The target was acyl carrier protein from Rhodobacterales.

Target sequence: MSSIATITTSIAKVRSDLDPEWLEPDTRMRADLGLTSIDLLNVLALVTQSIGKKIMYEPLLLPEGKPRAELTIGELAAFVDDNLDAAEPDVVAM

Starting nanobody, numbered sequentially along its chain: QVQLQESGGGLVQPGGSLRLSCAASGTILSLHLNGWYRQAPGKERELVASIFISGRTKYAESVEGRFTISRDNVKNTLYLQMNSLKPEDTAMYYCRDGGGSSWGQGTQVTVSS

This is the structural model for those sequences.
Amino acid sequence: MSSIATITTSIAKVRSDLDPEWLEPDTRMRADLGLTSIDLLNVLALVTQSIGKKIMYEPLLLPEGKPRAELTIGELAAFVDDNLDAAEPDVVAM
Amino acid sequence: QVQLQESGGGLVQPGGSLRLSCAASGTILSLHLNGWYRQAPGKERELVASIFISGRTKYAESVEGRFTISRDNVKNTLYLQMNSLKPEDTAMYYCRDGGGSSWGQGTQVTVSS
């Protein structure tokens, strides 16, 4: 399951009134979907549970220590993907 | 109780226009995503147009540039302006309010060739 699919499924679990087919990478979590801060935290918890790896969301949510005004599904997916790729350094190096 | 009442359907010639209305009660449309769906005989119901809380809109490729979704927050009413109608647009049209996953009873649009 892709990060986009994981995120859209998690959103639908938090907001059962939302249809995953309406959710696209450019969809804005606050402005388009009306997700509250609590809703977003629940979505992030479900994404973390689904991928089975702890992700540190602070850089995404508080860039340079300041709350971001908005978050798209695509931005969250890119962040998740970056943290999956970089979170466990490969020990194969010489 | 959420109630959605579609109206404005009818029989039109190709190239014609119709404006569908969806009057809502028991819900506040502007607090949710809303959309128009259609279902032709023997086909699955399909999303035609959506409007987000922000007012941003999305359309199925088959209707882009011909249909316009809008919402009147004072009247709590969702609209679908349908221009340049084609026989392929013939279907039962339904509105949906995302807050309760509610559907209306539908309004028939028939575009005769």
């Amino acid at each position: 399951m892709s990060s986009i699919a994981t995120i859209t499924t998690s959103i639908a679990k938090v907001r059962s009134d939302l249809d995953p087919e309406w959710l696209e990478p450019d969809t804005r979590m606050r402005a388009d979907l009306g997700l509250t801060s609590i809703d977003l935290l629940n979505v992030l918890a479900l994404v973390t549970q689904s991928i089975g790896k702890k992700i540190m969301y602070e850089p995404l949510l508080l860039p340079e220590g300041k709350p971001r005004a908005e978050l798209t599904i695509g931005e969250l997916a890119a962040f998740v993907d970056d943290n999956l790729d970089a979170a466990e350094p490969d020990v194969v190096a010489m | 109780q959420v109630q959605l009442q579609e109206s404005g359907g009818g029989l039109v010639q190709p190239g014609g226009s119709l404006r569908l209305s969806c009057a809502a009660s028991g819900t506040i449309l502007s607090l949710h995503l809303n959309g128009w769906y259609r279902q032709a005989p023997g086909k699955e119901r399909e999303l035609v147009a959506s409007i987000f809380i922000s007012g941003r809109t999305k359309y199925a490729e088959s209707v882009e540039g011909r249909f316009t979704i809008s919402r009147d927050n004072v009247k709590n009413t969702l609209y679908l302006q349908m221009n340049s109608l084609k026989p392929e647009d013939t279907a039962m049209y339904y509105c949906r309010d995302g807050g309760g996953s509610s559907w209306g009873q539908g309004t028939q649009v028939t575009v005769s060739s």

The structures and effects on binding described here came from a prediction model and should be read as plausible estimates, not measurements.

The mutation I51K, in CDR2 of the starting design, gave a poorer predicted binder. Neither isoleucine nor lysine held a steady contact with the target, although the binder's Leu33 lost its packing against the target's Leu33. The effect was presumably indirect, and the starting design remained the template.

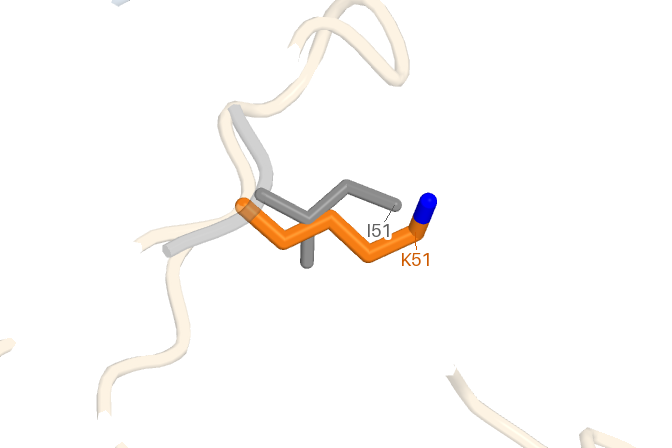
I51K is shown with the old side chain in gray and the new in orange; target residues, blue in close-ups, are too distant to appear here. The close-ups each come from a single predicted structure, whose polar contacts are dashed; only those that persist from model to model count as bonds in the text.

The variant I53D/R56K/G99R was less likely to bind, by the model, and could not be placed reliably on the target. In the template, Ile53 made a backbone hydrogen bond with target Asp32, and Arg56 formed salt bridges with target Asp26 and Asp32. A new carboxylate near these acids may have been repelled, but the three mutations could not be judged separately.

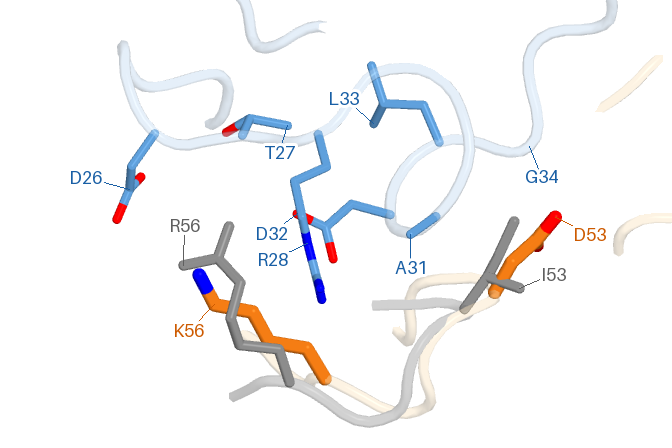
R56K and I53D are shown near target Asp26, Arg28 and Asp32.

The calculation disfavored S50T/S54G/G98S. Binder Ser54 had hydrogen-bonded to target Arg28 and Asp32 and to the backbone of target Ala31, whereas glycine only grazed that alanine. The new Thr50 still lay against target Trp22, but the binder shifted, and its Leu33 and Tyr37 lost hold of that ring. Removing the hydroxyl at position 54 was one plausible cause.

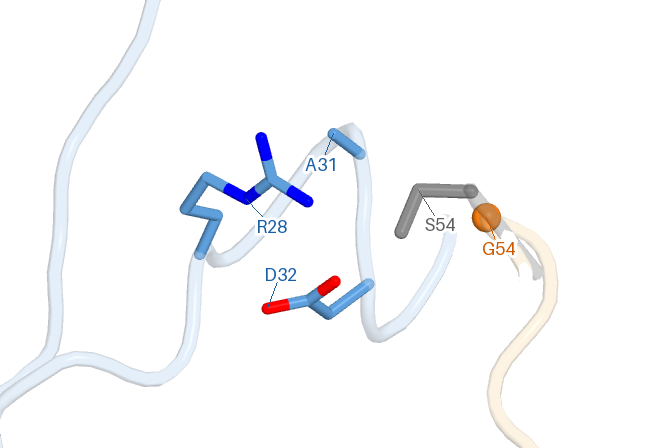
S54G is shown with target Arg28, Ala31 and Asp32.

S50L/K58N/R96I made a far poorer predicted binder, with no dependable binding geometry. It removed the salt bridges from binder Lys58 to target Glu24 and Asp26, and from binder Arg96 to target Asp19. Losing two positive charges against an acidic surface probably mattered, though the leucine introduced beside target Trp22 may also have contributed.

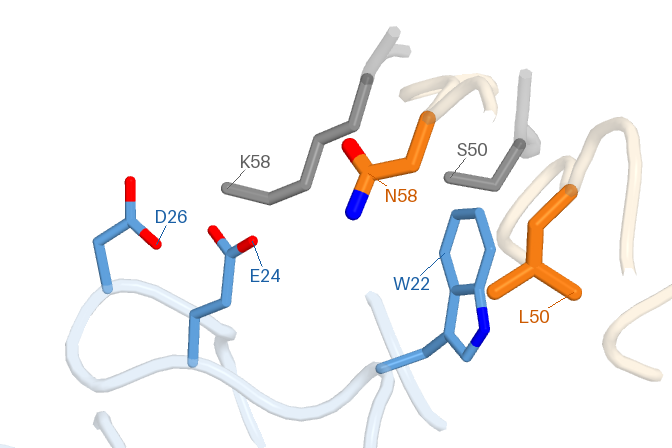
K58N and S50L appear beside target Trp22, Glu24 and Asp26.

With I51T/R56Y/G100Q, binding became much less likely in the model, which found no convincing complex. Of the replaced binder residues, only Arg56 had made substantial contacts. Tyrosine could not reproduce its charge pairing with target Asp26 and Asp32, making R56Y the leading suspect.

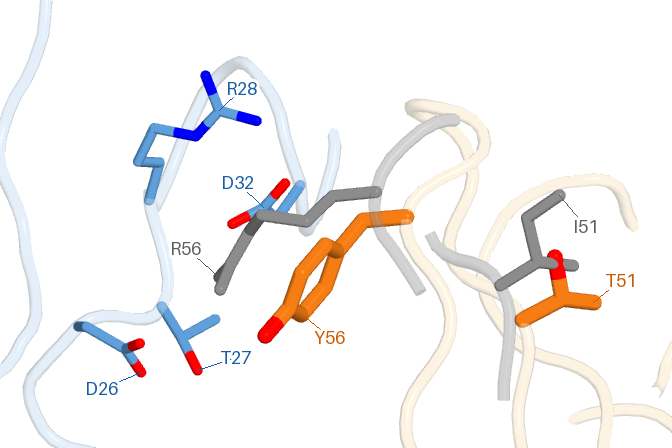
R56Y and I51T are shown with target Asp26, Thr27, Arg28 and Asp32.

L33D, in CDR1, was disfavored by the calculation. The binder's leucine had rested on a hydrophobic patch formed by target Leu18, Trp22 and Leu33, and with aspartate the placement became uncertain. Burying a carboxylate among nonpolar groups is costly, which offered a likely explanation.

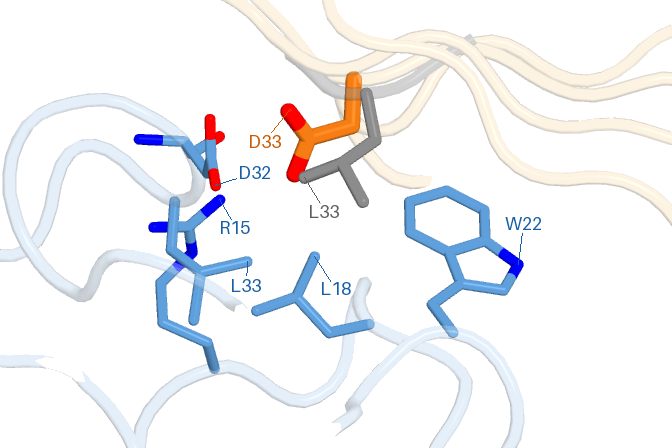
L33D is shown facing target Leu18, Trp22 and Leu33.

S50Y, in CDR2, gave a better predicted binder and became the template. Tyrosine kept the contact with target Trp22 and added a hydrogen bond to the backbone of target Asp19. The binder shifted, so that its Lys58 and Ala60 met the tryptophan in place of its Leu33 and Tyr37, and its Arg96 reached target Asp17. The larger aromatic side chain may have filled this space better than serine.

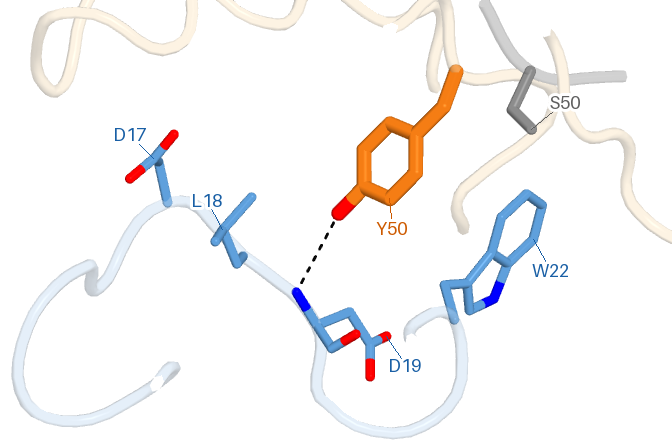
S50Y appears with target Asp17, Leu18, Asp19 and Trp22.

Adding F52Y made binding more likely, by the model, and both tyrosines were carried forward. The ring still packed against target Asp32 and Leu33, while the residue gained hydrogen bonds to target Thr27 and the backbone of target Trp22. The added hydroxyl thus appeared to find polar partners at no cost to the ring's packing. The binder also moved again, giving up the recent packing contacts of its Lys58, Ala60 and Arg96. Its Leu33 returned to target Trp22, and its Tyr37 hydrogen-bonded to target Asp19 and Trp22.

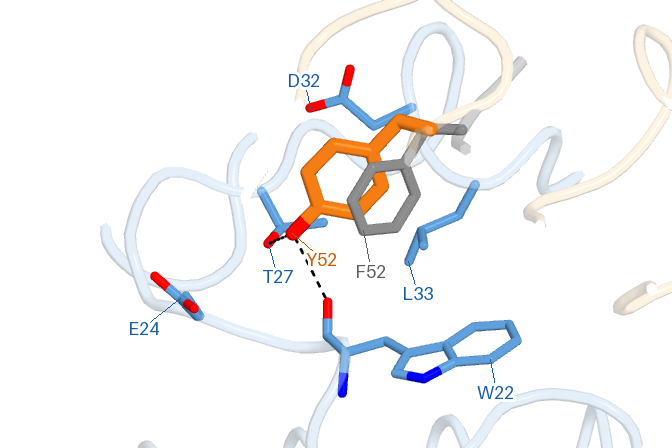
F52Y is shown among target Trp22, Thr27, Asp32 and Leu33.

Against this template, Y52D was strongly disfavored by the calculation and yielded no trustworthy complex. Aspartate lacked the ring that had lain on target Thr27, Asp32 and Leu33. It was probably too short to keep the tyrosine's hydrogen bonds, and it brought negative charge to an acidic region.

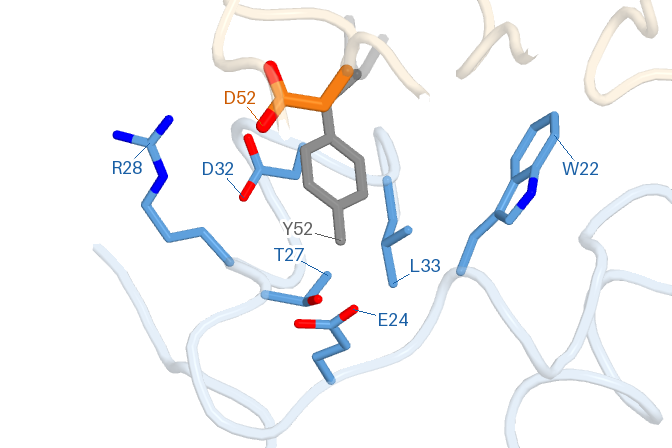
Y52D is shown with target Trp22, Glu24, Thr27 and Asp32.

A much poorer predicted binder resulted from S54R. Serine's hydrogen bonds to target Arg28, Ala31 and Asp32 disappeared, leaving only a glancing contact with the alanine. Binder Arg56 gained a hydrogen bond to the backbone of target Asp26, but this did not compensate. Arginine was probably too large for position 54 and may have been repelled by target Arg28.

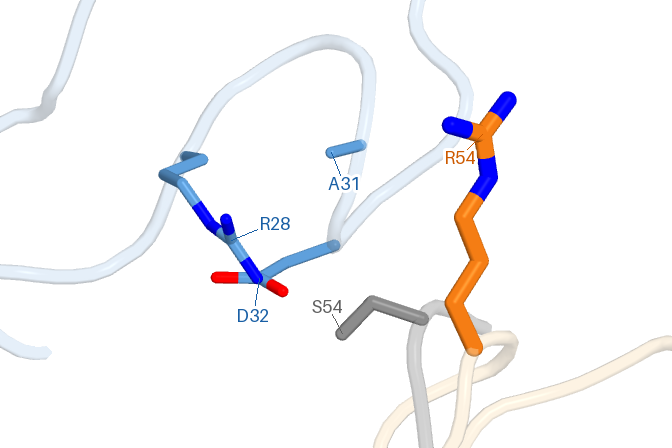
S54R appears next to target Arg28, Ala31 and Asp32.

The model rated Y52R/R56W/R96Y far less likely to bind and could not settle on an arrangement. The template's Arg96 had only brushed the target, so the more likely causes were the loss of binder Tyr52, with its packing and hydrogen bonds, and of the salt bridges from binder Arg56.

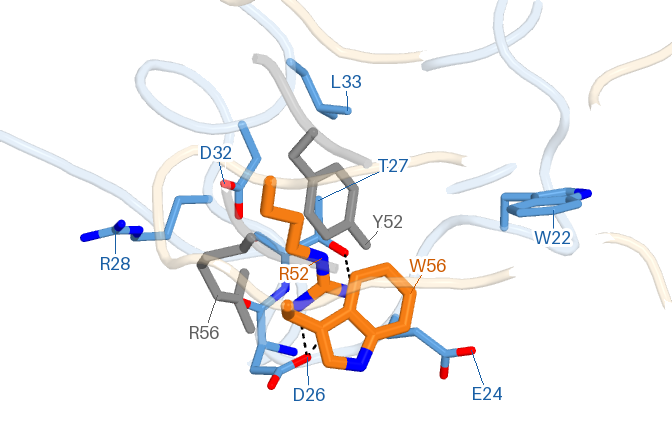
Y52R and R56W are shown with target Trp22, Asp26, Thr27 and Asp32.

L33Y/I53R/R56E was heavily disfavored by the calculation, and its contacts could not be assigned. Reversing the charge at binder position 56 would have set glutamate against target Asp26 and Asp32. The other two mutations replaced aliphatic side chains that had touched target Leu33, so both charge pairing and packing may have suffered.

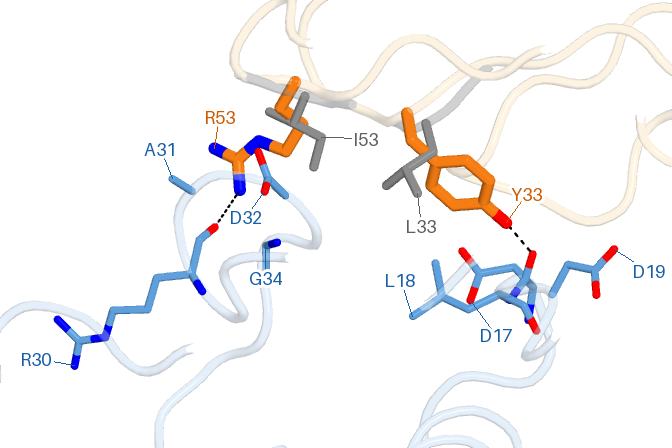
L33Y and I53R appear near target Asp17, Leu18, Ala31 and Asp32.

I53L left the predicted likelihood of binding about the same, and the template was kept. Leucine preserved the backbone hydrogen bond with target Asp32, while its packing moved from target Leu33 to that aspartate. A bond between backbones can survive a conservative side-chain exchange, which probably explained the tolerance.

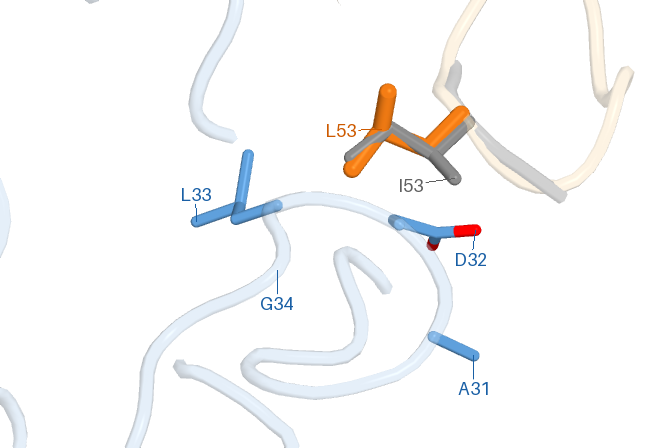
I53L is shown beside target Ala31, Asp32, Leu33 and Gly34.

The variant L33Y/K58D/G99M was a far poorer predicted binder, without a credible fit to the target. Aspartate replaced the binder lysine that had paired with target Glu24 and Asp26, plausibly turning attraction into repulsion. Added bulk at binder positions 33 and 99 could have compounded this.

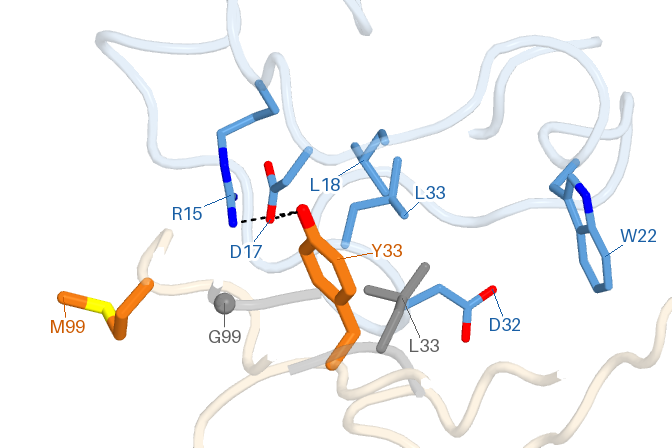
L33Y and G99M are shown with target Arg15, Asp17, Leu18 and Trp22.

For I53W/R56T/G98M, the model found binding much less likely and left the binder's position unresolved. Threonine could not maintain the salt bridges to target Asp26 and Asp32, and tryptophan may have crowded the neighboring backbone hydrogen bond. Neither effect was isolated.

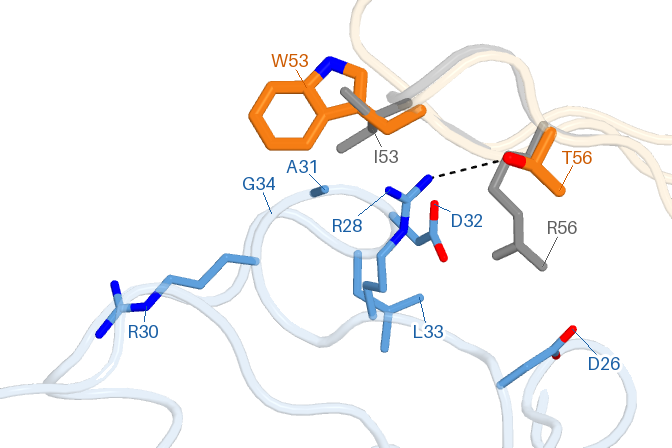
I53W and R56T appear with target Asp26, Arg28, Asp32 and Leu33.

On its own, L33Y was disfavored by the calculation. Tyrosine gained hydrogen bonds to target Arg15 and Asp17 and still touched target Leu18 and Leu33, but it gave up target Trp22. Binder Tyr50 also lost a hydrogen bond to target Glu24. The new polar contacts apparently did not repay those losses.

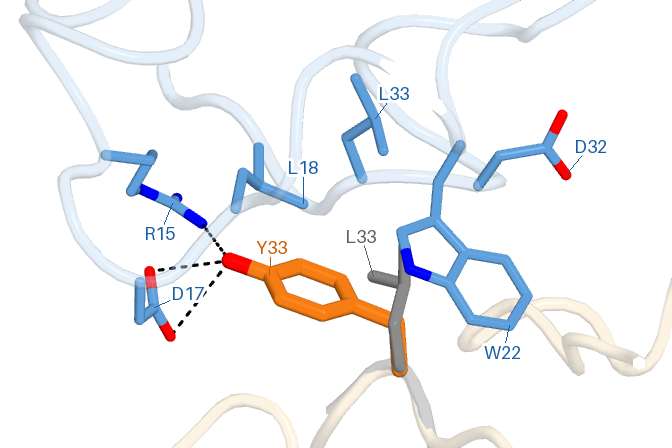
L33Y is shown among target Arg15, Asp17, Leu18, Trp22 and Leu33.

Y52N produced a much poorer predicted binder. Asparagine retained only the packing against target Asp32, losing both hydrogen bonds and the packing against target Thr27 and Leu33. Because this replacement was uncharged, it suggested that the position needed tyrosine's ring and reach, and that repulsion was not the whole story for Y52D.

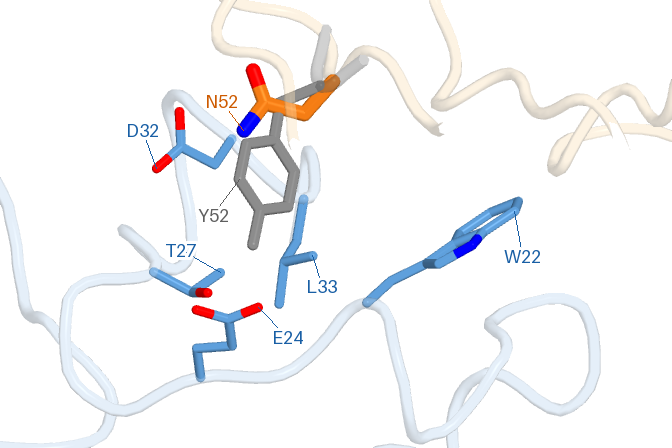
Y52N appears beside target Trp22, Thr27, Asp32 and Leu33.

The calculation favored L33I/I53L/S101K, which became the template. Binder Ile33 touched target Trp22 and Leu33 but not Leu18, binder Leu53 kept the backbone bond to target Asp32, and binder Lys101 made no lasting contact. Target Trp22 gained packing from the binder's Tyr52 and lost it from the binder's Tyr37 and Leu47. Since I53L alone had changed little, the gain may have come from repacking around the tryptophan, from added positive charge, or from the combination. The contacts did not settle the question.

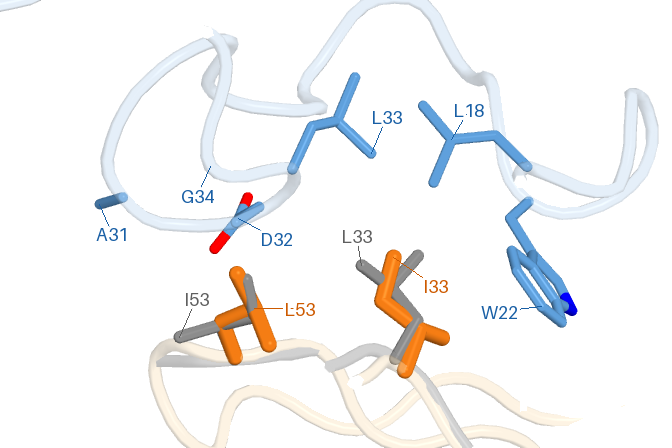
L33I and I53L are shown with target Leu18, Trp22, Asp32 and Leu33.

The best design overall carried L33I/S50Y/F52Y/I53L/S101K. It was a far better predicted binder than the starting nanobody, with a confidently modelled interface.

Final sequence: QVQLQESGGGLVQPGGSLRLSCAASGTILSLHINGWYRQAPGKERELVAYIYLSGRTKYAESVEGRFTISRDNVKNTLYLQMNSLKPEDTAMYYCRDGGGKSWGQGTQVTVSS

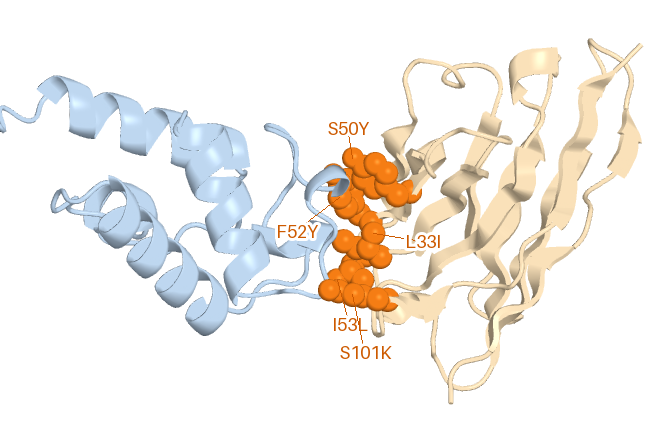
The whole final complex is shown with the target in pale blue, the binder in pale orange and the side chains that differ from the start as orange spheres.

Taken together, the predictions favored a binder that combined packing around target Trp22 and Leu33 with well-placed hydrogen bonds, mostly from CDR2. The clearest evidence supported tyrosines at binder positions 50 and 52. In the final complex, Tyr50 bonded to target Glu24 and the backbone of target Glu21, Tyr52 bonded to target Thr27 and the backbone of target Trp22, and both lay against the tryptophan. Leucine or isoleucine suited binder positions 33 and 53, and a small serine suited position 54. The binder's Arg56, Lys58 and Arg96 supplied positive charge opposite target Asp19, Glu24, Asp26 and Asp32, although they were only ever mutated alongside other residues.

The predictions argued against aspartate or tyrosine at binder position 33, short polar side chains at 52, lysine at 51, and variants that removed or reversed the charges at 56 and 58. They also argued against arginine at 54: even on this acidic target, that position favored a compact hydrogen-bonding side chain over an extra positive charge.